Student: The target is a DUF2690 domain-containing protein from the Rhizobium/Agrobacterium group, possibly just one domain of it. The binder is a 65-residue minibinder.

Target sequence: MRQVLALAIVAAMSSFAYAADWPPATDYLNGLEDCSASKQPGSCQYSRDVWVKEYGEAVKGEYQGQRNVAYCLSTGCHGAIRVNKMLGCAWRFVILESGHLSADSSDTSNLEYYCGPENVDKAERRAAEAQSRRMLKMLGI

Starting binder: MRINLDEDSPETRALLEEALRELERQGLDLSRYTELEAYYSRSRNIMYLFFKRGDRTVLRRVPFP

The two are predicted to dock like this:
């Protein structure tokens, strides 16, 4: 019998991953900037050290991870995270619409503040709402 | 590609065209997408662009001088 099928060649080449996945956590870190320029270098370094874990929690739908990610996107967390106030606001909509049992009035207050005029303009708020709908879909909600 | 510009005016259309030219110079292949939603922030002078195909969305931010 001469029928030996060589399977070694092809399997890896037929797999595809599309960009429906969440961006990598490291995309959000202030890139080459170290924490020595921060006004609070210790707090900056702590925020960098925990970011990958907290971002991982957020994209898995964990309430506290989502709150921490939203905060750092809006504030920069002492220079650890590249500020993106539109996306920080988007996470506040996600938190309120996710049906978390732990959600409370502080989440309503945070949406009002971080999606309000001191943080985003009206166009940015509309962009954040649109982005939040996509994020909820990615979360399976 | 269908384009939905949030606040649609001659000014925002010109900014959108400039943003698209810049993204193409950076290597974005617009033919990969079927829909664009765009939002211009006047206070930040930034265009937010959501390029879509099916369930996939890619966000780009284009600041202007």
């Amino acid at each position: 019998m001469r029928q030996v099928l060589a399977l070694a060649i092809v399997a890896a080449m037929s797999s595809f991953a599309y960009a429906a996945d969440w961006p990598p956590a490291t995309d959000y870190l202030n890139g080459l900037e170290d924490c020595s320029a921060s006004k609070q270098p210790g707090s900056c370094q702590y925020s960098r050290d925990v970011w990958v874990k907290e971002y991982g929690e957020a994209v898995k739908g964990e309430y506290q991870g989502q709150r921490n990610v939203a905060y750092c996107l809006s504030t920069g967390c002492h220079g650890a995270i590249r500020v993106n106030k539109m996306l920080g606001c988007a996470w506040r909509f996600v938190i309120l619409e996710s049906g978390h049992l732990s959600a409370d009035s502080s989440d309503t207050s945070n949406l009002e503040y971080y999606c309000g005029p001191e943080n985003v303009d009206k166009a940015e708020r509309r962009a954040a709402e649109a982005q939040s709908r996509r994020m909820l879909k990615m979360l399976g909600i | 590609m269908r384009i939905n510009l949030d606040e649609d005016s001659p000014e925002t259309r010109a900014l959108l065209e400039e943003a698209l030219r810049e993204l193409e110079r950076q290597g974005l292949d617009l033919s990969r997408y079927t829909e664009l939603e765009a939002y211009y922030s006047r206070s930040r002078n930034i265009m937010y662009l959501f390029f879509k195909r099916g369930d996939r969305t890619v966000l780009r931010r284009v600041p202007f001088p």

Where do they meet?

Tutor: Mainly along the target's helix from A123 to K137 and the loop just before it, with K85, M86 and the region around Y18 nearby. Charged side chains surround a small nonpolar patch at A127 and A130. All structures and binding effects here are predictions; none are measured.

Student: Each step is compared with the reference, the best design so far. What does D6→Y do to the strength of the complex?

Tutor: It is predicted to weaken it greatly. The binder's loop residue D6 lies against target R126 and forms a salt bridge with it. Tyrosine is bulkier and uncharged, which may explain the loss, though the variant cannot be placed reliably.

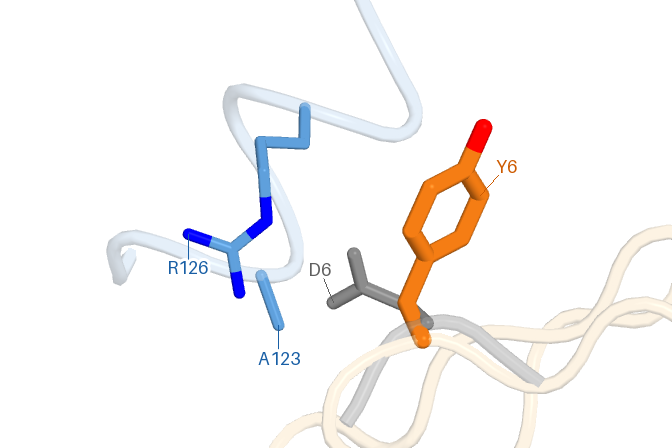
D6→Y overlaid on the earlier pose near A123 and R126, with the old side chain gray, the new one orange and target residues blue. In every panel, a dashed line is a polar contact in that particular model; the text goes by what most predictions agree on, which may be fewer bonds.

Student: Rate E7→I as positive, negative or null for affinity.

Tutor: Negative, by prediction. E7, in the same loop, also pairs with target R126, and isoleucine has no charge to offer. That is a plausible cause, but the new binding geometry is uncertain.

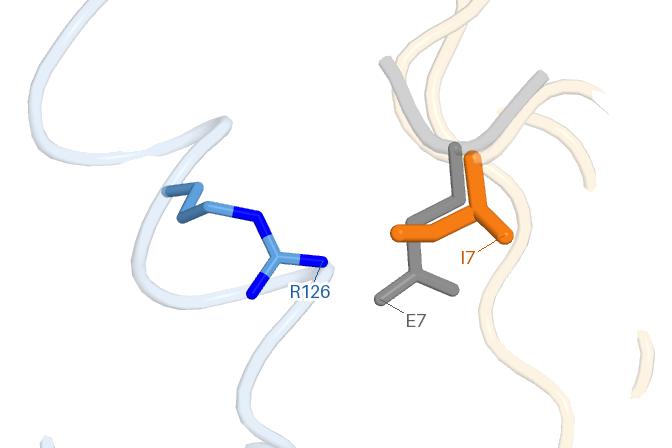
E7→I beside target R126.

Student: Does Y40→F help or hurt?

Tutor: It hurts predicted binding. Y40, on the binder's second strand, only grazes target A123, and the replacement removes just a hydroxyl. The variant's position is unclear, and so faint a contact doesn't explain the decline.

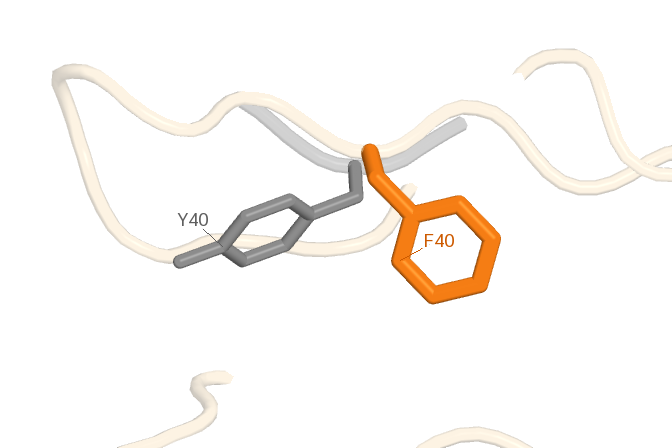
Y40→F, with no target residue close enough to show.

Student: What is the binding consequence of Y39→M?

Tutor: Decline, and a steep one in the predictions. Y39, on that same strand, rests against target R126, A127 and A130. A flat ring can cover alanines and an arginine's stem, perhaps better than flexible methionine can. No dependable arrangement emerges for the variant.

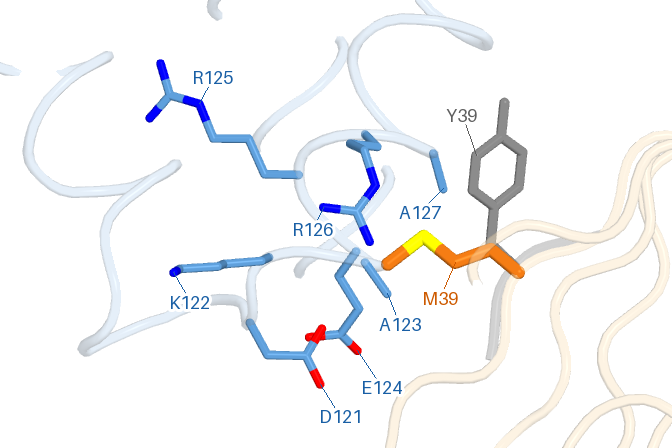
Y39→M overlaid on the earlier pose, along the target stretch from D121 through R126 and A127.

Student: Can you tell me whether D6→Y + E37→D improves or worsens binding?

Tutor: It is expected to worsen it sharply, leaving the docking uncertain. Besides removing D6's charge beside target R126, it shortens the second-strand acid that forms a salt bridge with target R134. D6→Y is already very damaging alone, so this step says little about E37→D.

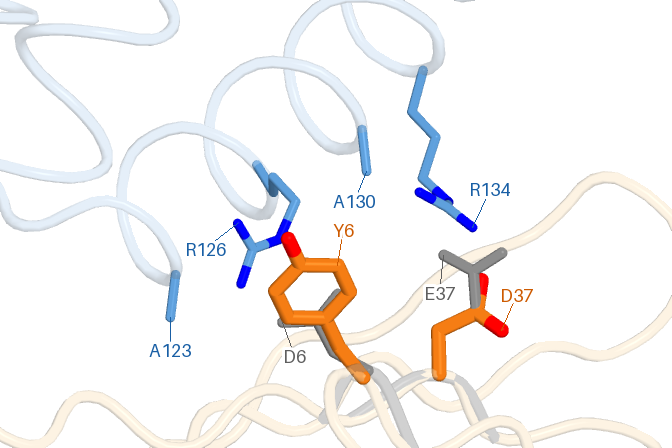
D6→Y + E37→D overlaid on the earlier pose, with target A123, R126, A130 and R134.

Student: Would L59→M strengthen the binder's grip?

Tutor: Yes, the modelled grip strengthens. On the fourth strand, L59 brushes target M86, while methionine brushes both N84 and M86. Elsewhere, binder S41 gains a hydrogen bond to target E124, and Y39 loses contact with A130. The more flexible side chain may let the sheet settle differently. This becomes the reference.

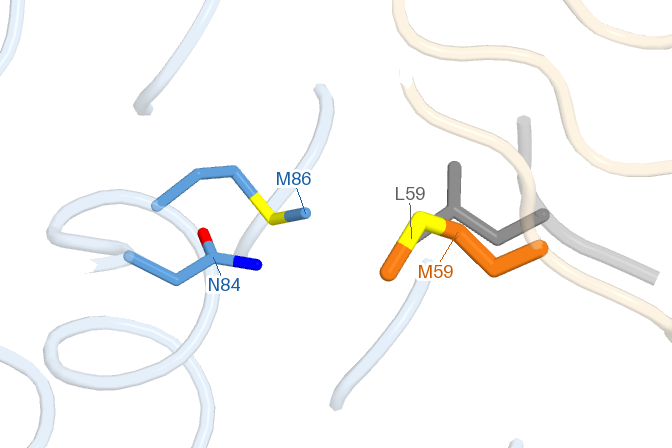
L59→M near target N84 and M86.

Student: What does S9→T do to the complex?

Tutor: Nothing notable for predicted binding. Neither serine nor the slightly larger threonine keeps a contact with the target from this loop position. The reference retains S9.

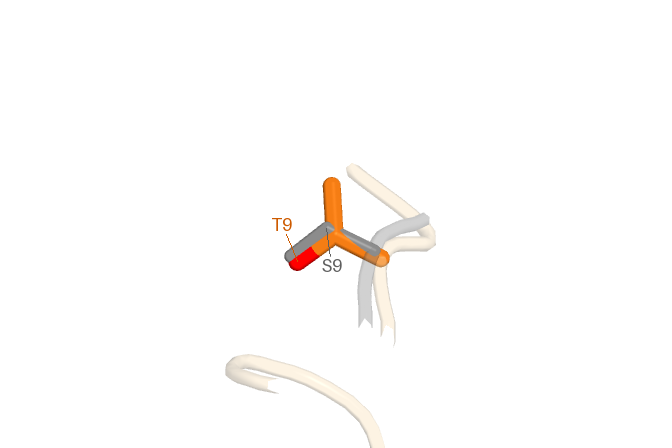
S9→T, with no target residue near enough to draw.

Student: How would you rate S41→L for affinity?

Tutor: Strongly negative, as computed. S41, on the second strand, sits against target E124 and hydrogen bonds to both it and D121. Leucine cannot make those side-chain bonds and would probably crowd the acids with nonpolar bulk. Where this variant would sit is unresolved.

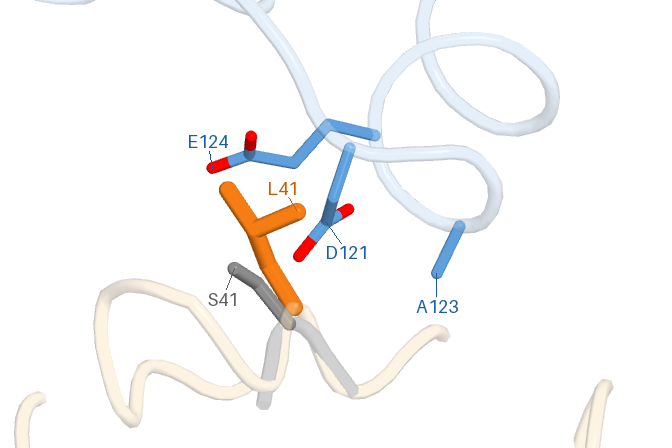
S41→L overlaid on the earlier pose beside target D121, A123 and E124.

Student: Does Y39→H + R56→K help or hurt?

Tutor: It hurts badly in the predictions, with no trustworthy placement. Histidine puts a smaller, more polar ring where Y39 covers target R126 and A127. Lysine keeps the charge of R56, a fourth-strand residue that skims target A20 and D21. Position 39 is the likelier culprit, but the two effects can't be separated.

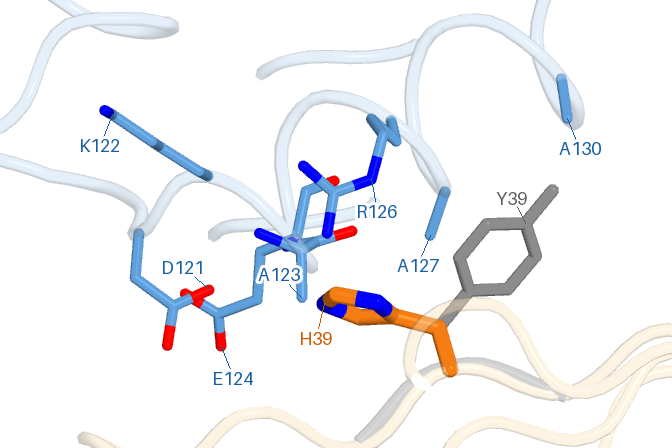
Y39→H overlaid on the earlier pose, with target residues including R126, A127 and A130.

Student: A verdict on the effect of R2→K + L28→F?

Tutor: Improvement, in predicted affinity. Position 2 is on the binder's first strand and position 28 in a loop, and neither has a lasting target contact before or after. The contacts don't explain the gain, and neither replacement can take sole credit. Both enter the reference.

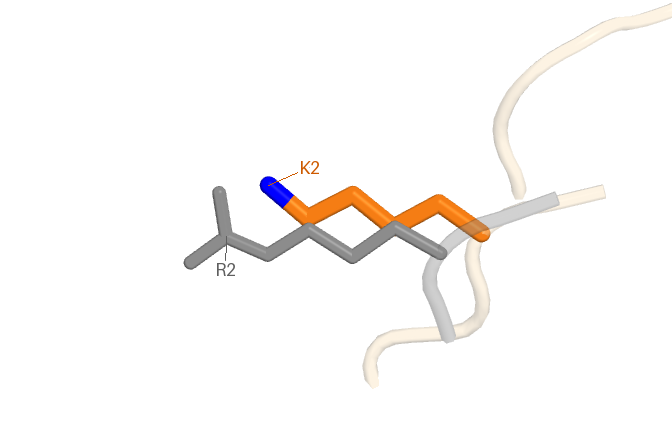
R2→K, with no target residue in drawing range.

Student: Does R56→E improve or worsen binding?

Tutor: It improves modelled binding. In the current reference, R56 forms a salt bridge with target D21, whereas glutamate has no persistent partner. Meanwhile binder Y39 and F50 gain packing on target A130, and Y48 on A127. The S41 hydrogen bond to E124 goes, as do the contacts of F50 with target M86 and binder R61 with target N84. Releasing the bridge may let the aromatic rings settle onto the alanines. E56 is carried forward.

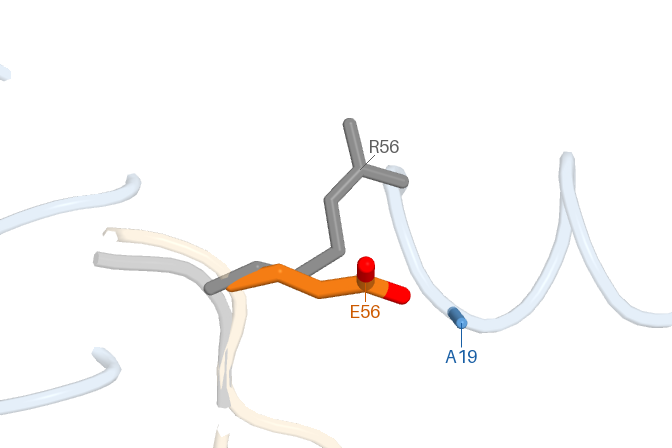
R56→E near target A19, with the old binder overlaid on the new pose.

Student: Would Y39→L + Y48→W tighten the grip?

Tutor: No, the predicted grip is far weaker, and the fit is in doubt. Y48, on the third strand, contacts target M86, E124 and A127 and hydrogen bonds to E124. Tryptophan is larger and lacks that hydroxyl, while leucine removes the ring lying over R126, A127 and A130. Either could contribute.

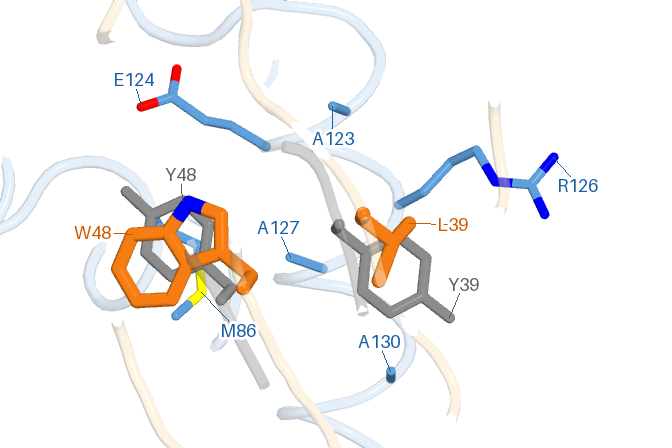
Y39→L + Y48→W among target M86, E124, R126, A127 and A130.

Student: What does T12→V do to the strength of the complex?

Tutor: It strengthens it, by prediction. Position 12, in the binder's first helix, makes no regular target contact as either residue. Swapping a hydroxyl for a methyl might suit the binder's own fold, but the interface offers no explanation. Binder E7 even loses its salt bridge to target R126, and binder R42 its backbone hydrogen bond to D121. V12 joins the reference.

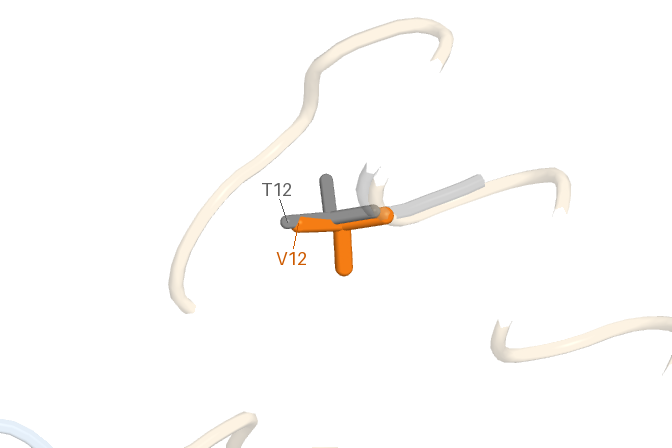
T12→V, with no target residue close enough to appear.

Student: Is E37→D positive, negative or null for affinity?

Tutor: Very negative in the predictions. By now E37 only brushes target A130 and no longer bridges to R134, so a broken salt bridge isn't the explanation. Aspartate is shorter and generally less suited to strands, which might disturb the sheet. Without a credible model of the complex, that remains a guess.

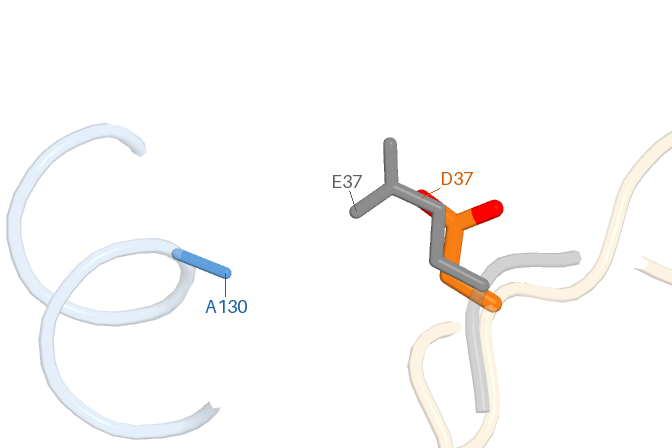
E37→D beside target A130.

Student: Does R61→P help or hurt?

Tutor: It helps predicted binding. Neither residue holds a target contact from this fourth-strand position, but binder R32 now packs against target Y18. Proline restricts the backbone and removes a positive charge, so the benefit may be indirect. This is the new reference.

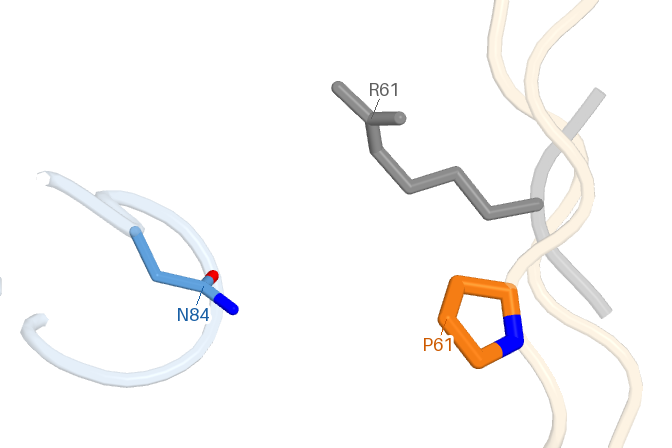
R61→P near target N84.

Student: And a one-word verdict on Y39→L alone?

Tutor: Decline, as modelled. Leucine still lies against target R126 and A127 but no longer reaches A130. Binder R42 regains its backbone hydrogen bond to D121, while binder R44 comes close to the like-charged target K85. Less coverage of the helix is a plausible cause, consistent with methionine's result here. Y39 stays.

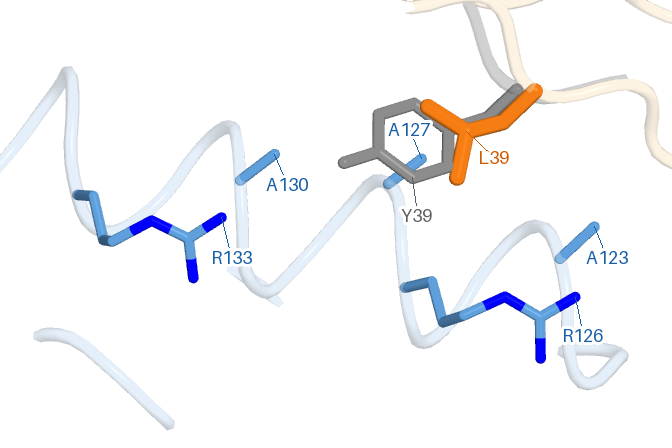
Y39→L beside target A123, R126, A127, A130 and R133.

Student: Which design is best overall?

Tutor: The one carrying R2→K + T12→V + L28→F + R56→E + L59→M + R61→P. Its predicted binding is far better than the start's, and its interface is modelled with confidence.

Final binder: MKINLDEDSPEVRALLEEALRELERQGFDLSRYTELEAYYSRSRNIMYLFFKRGDETVMRPVPFP

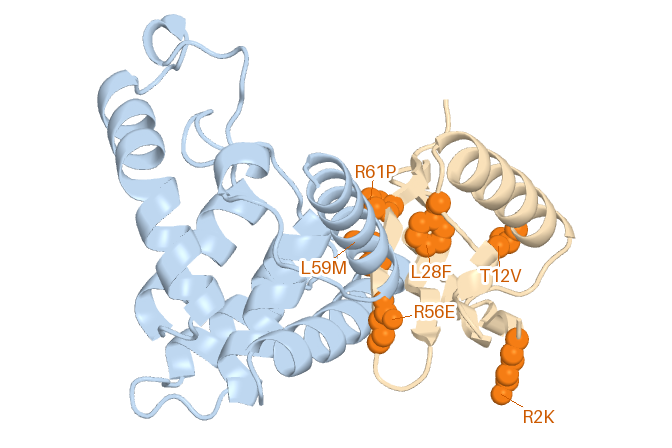
The final complex, with the target pale blue, the binder pale orange and the changed side chains as orange spheres.

Student: So what does this target want from a binder?

Tutor: The predictions favor aromatic rings over its alanine patch: binder Y39 on R126, A127 and A130, Y48 on M86, E124 and A127, and F50 on A127, A130 and Q131.

Around that patch they favor matched polar partners. Binder S41 and S43 hydrogen bond to target D121, while Y48's hydroxyl and R44's positive charge meet E124. The acidic D6 and D55 pair with target R126 and K137. At the edges, binder T57 and M59 rest on target R134, and R32 and E56 on Y18. Several of these positions are never varied alone, so their roles rest on modelled contacts.

The predictions argue against replacing Y39 with methionine or leucine, putting leucine at 41, removing the acids at 6 or 7, shortening E37, or dropping Y40's hydroxyl. Yet not every salt bridge needs keeping, as R56→E shows. The predicted gains come from preserving the central side chains and changing peripheral ones, often with little direct contact to the target.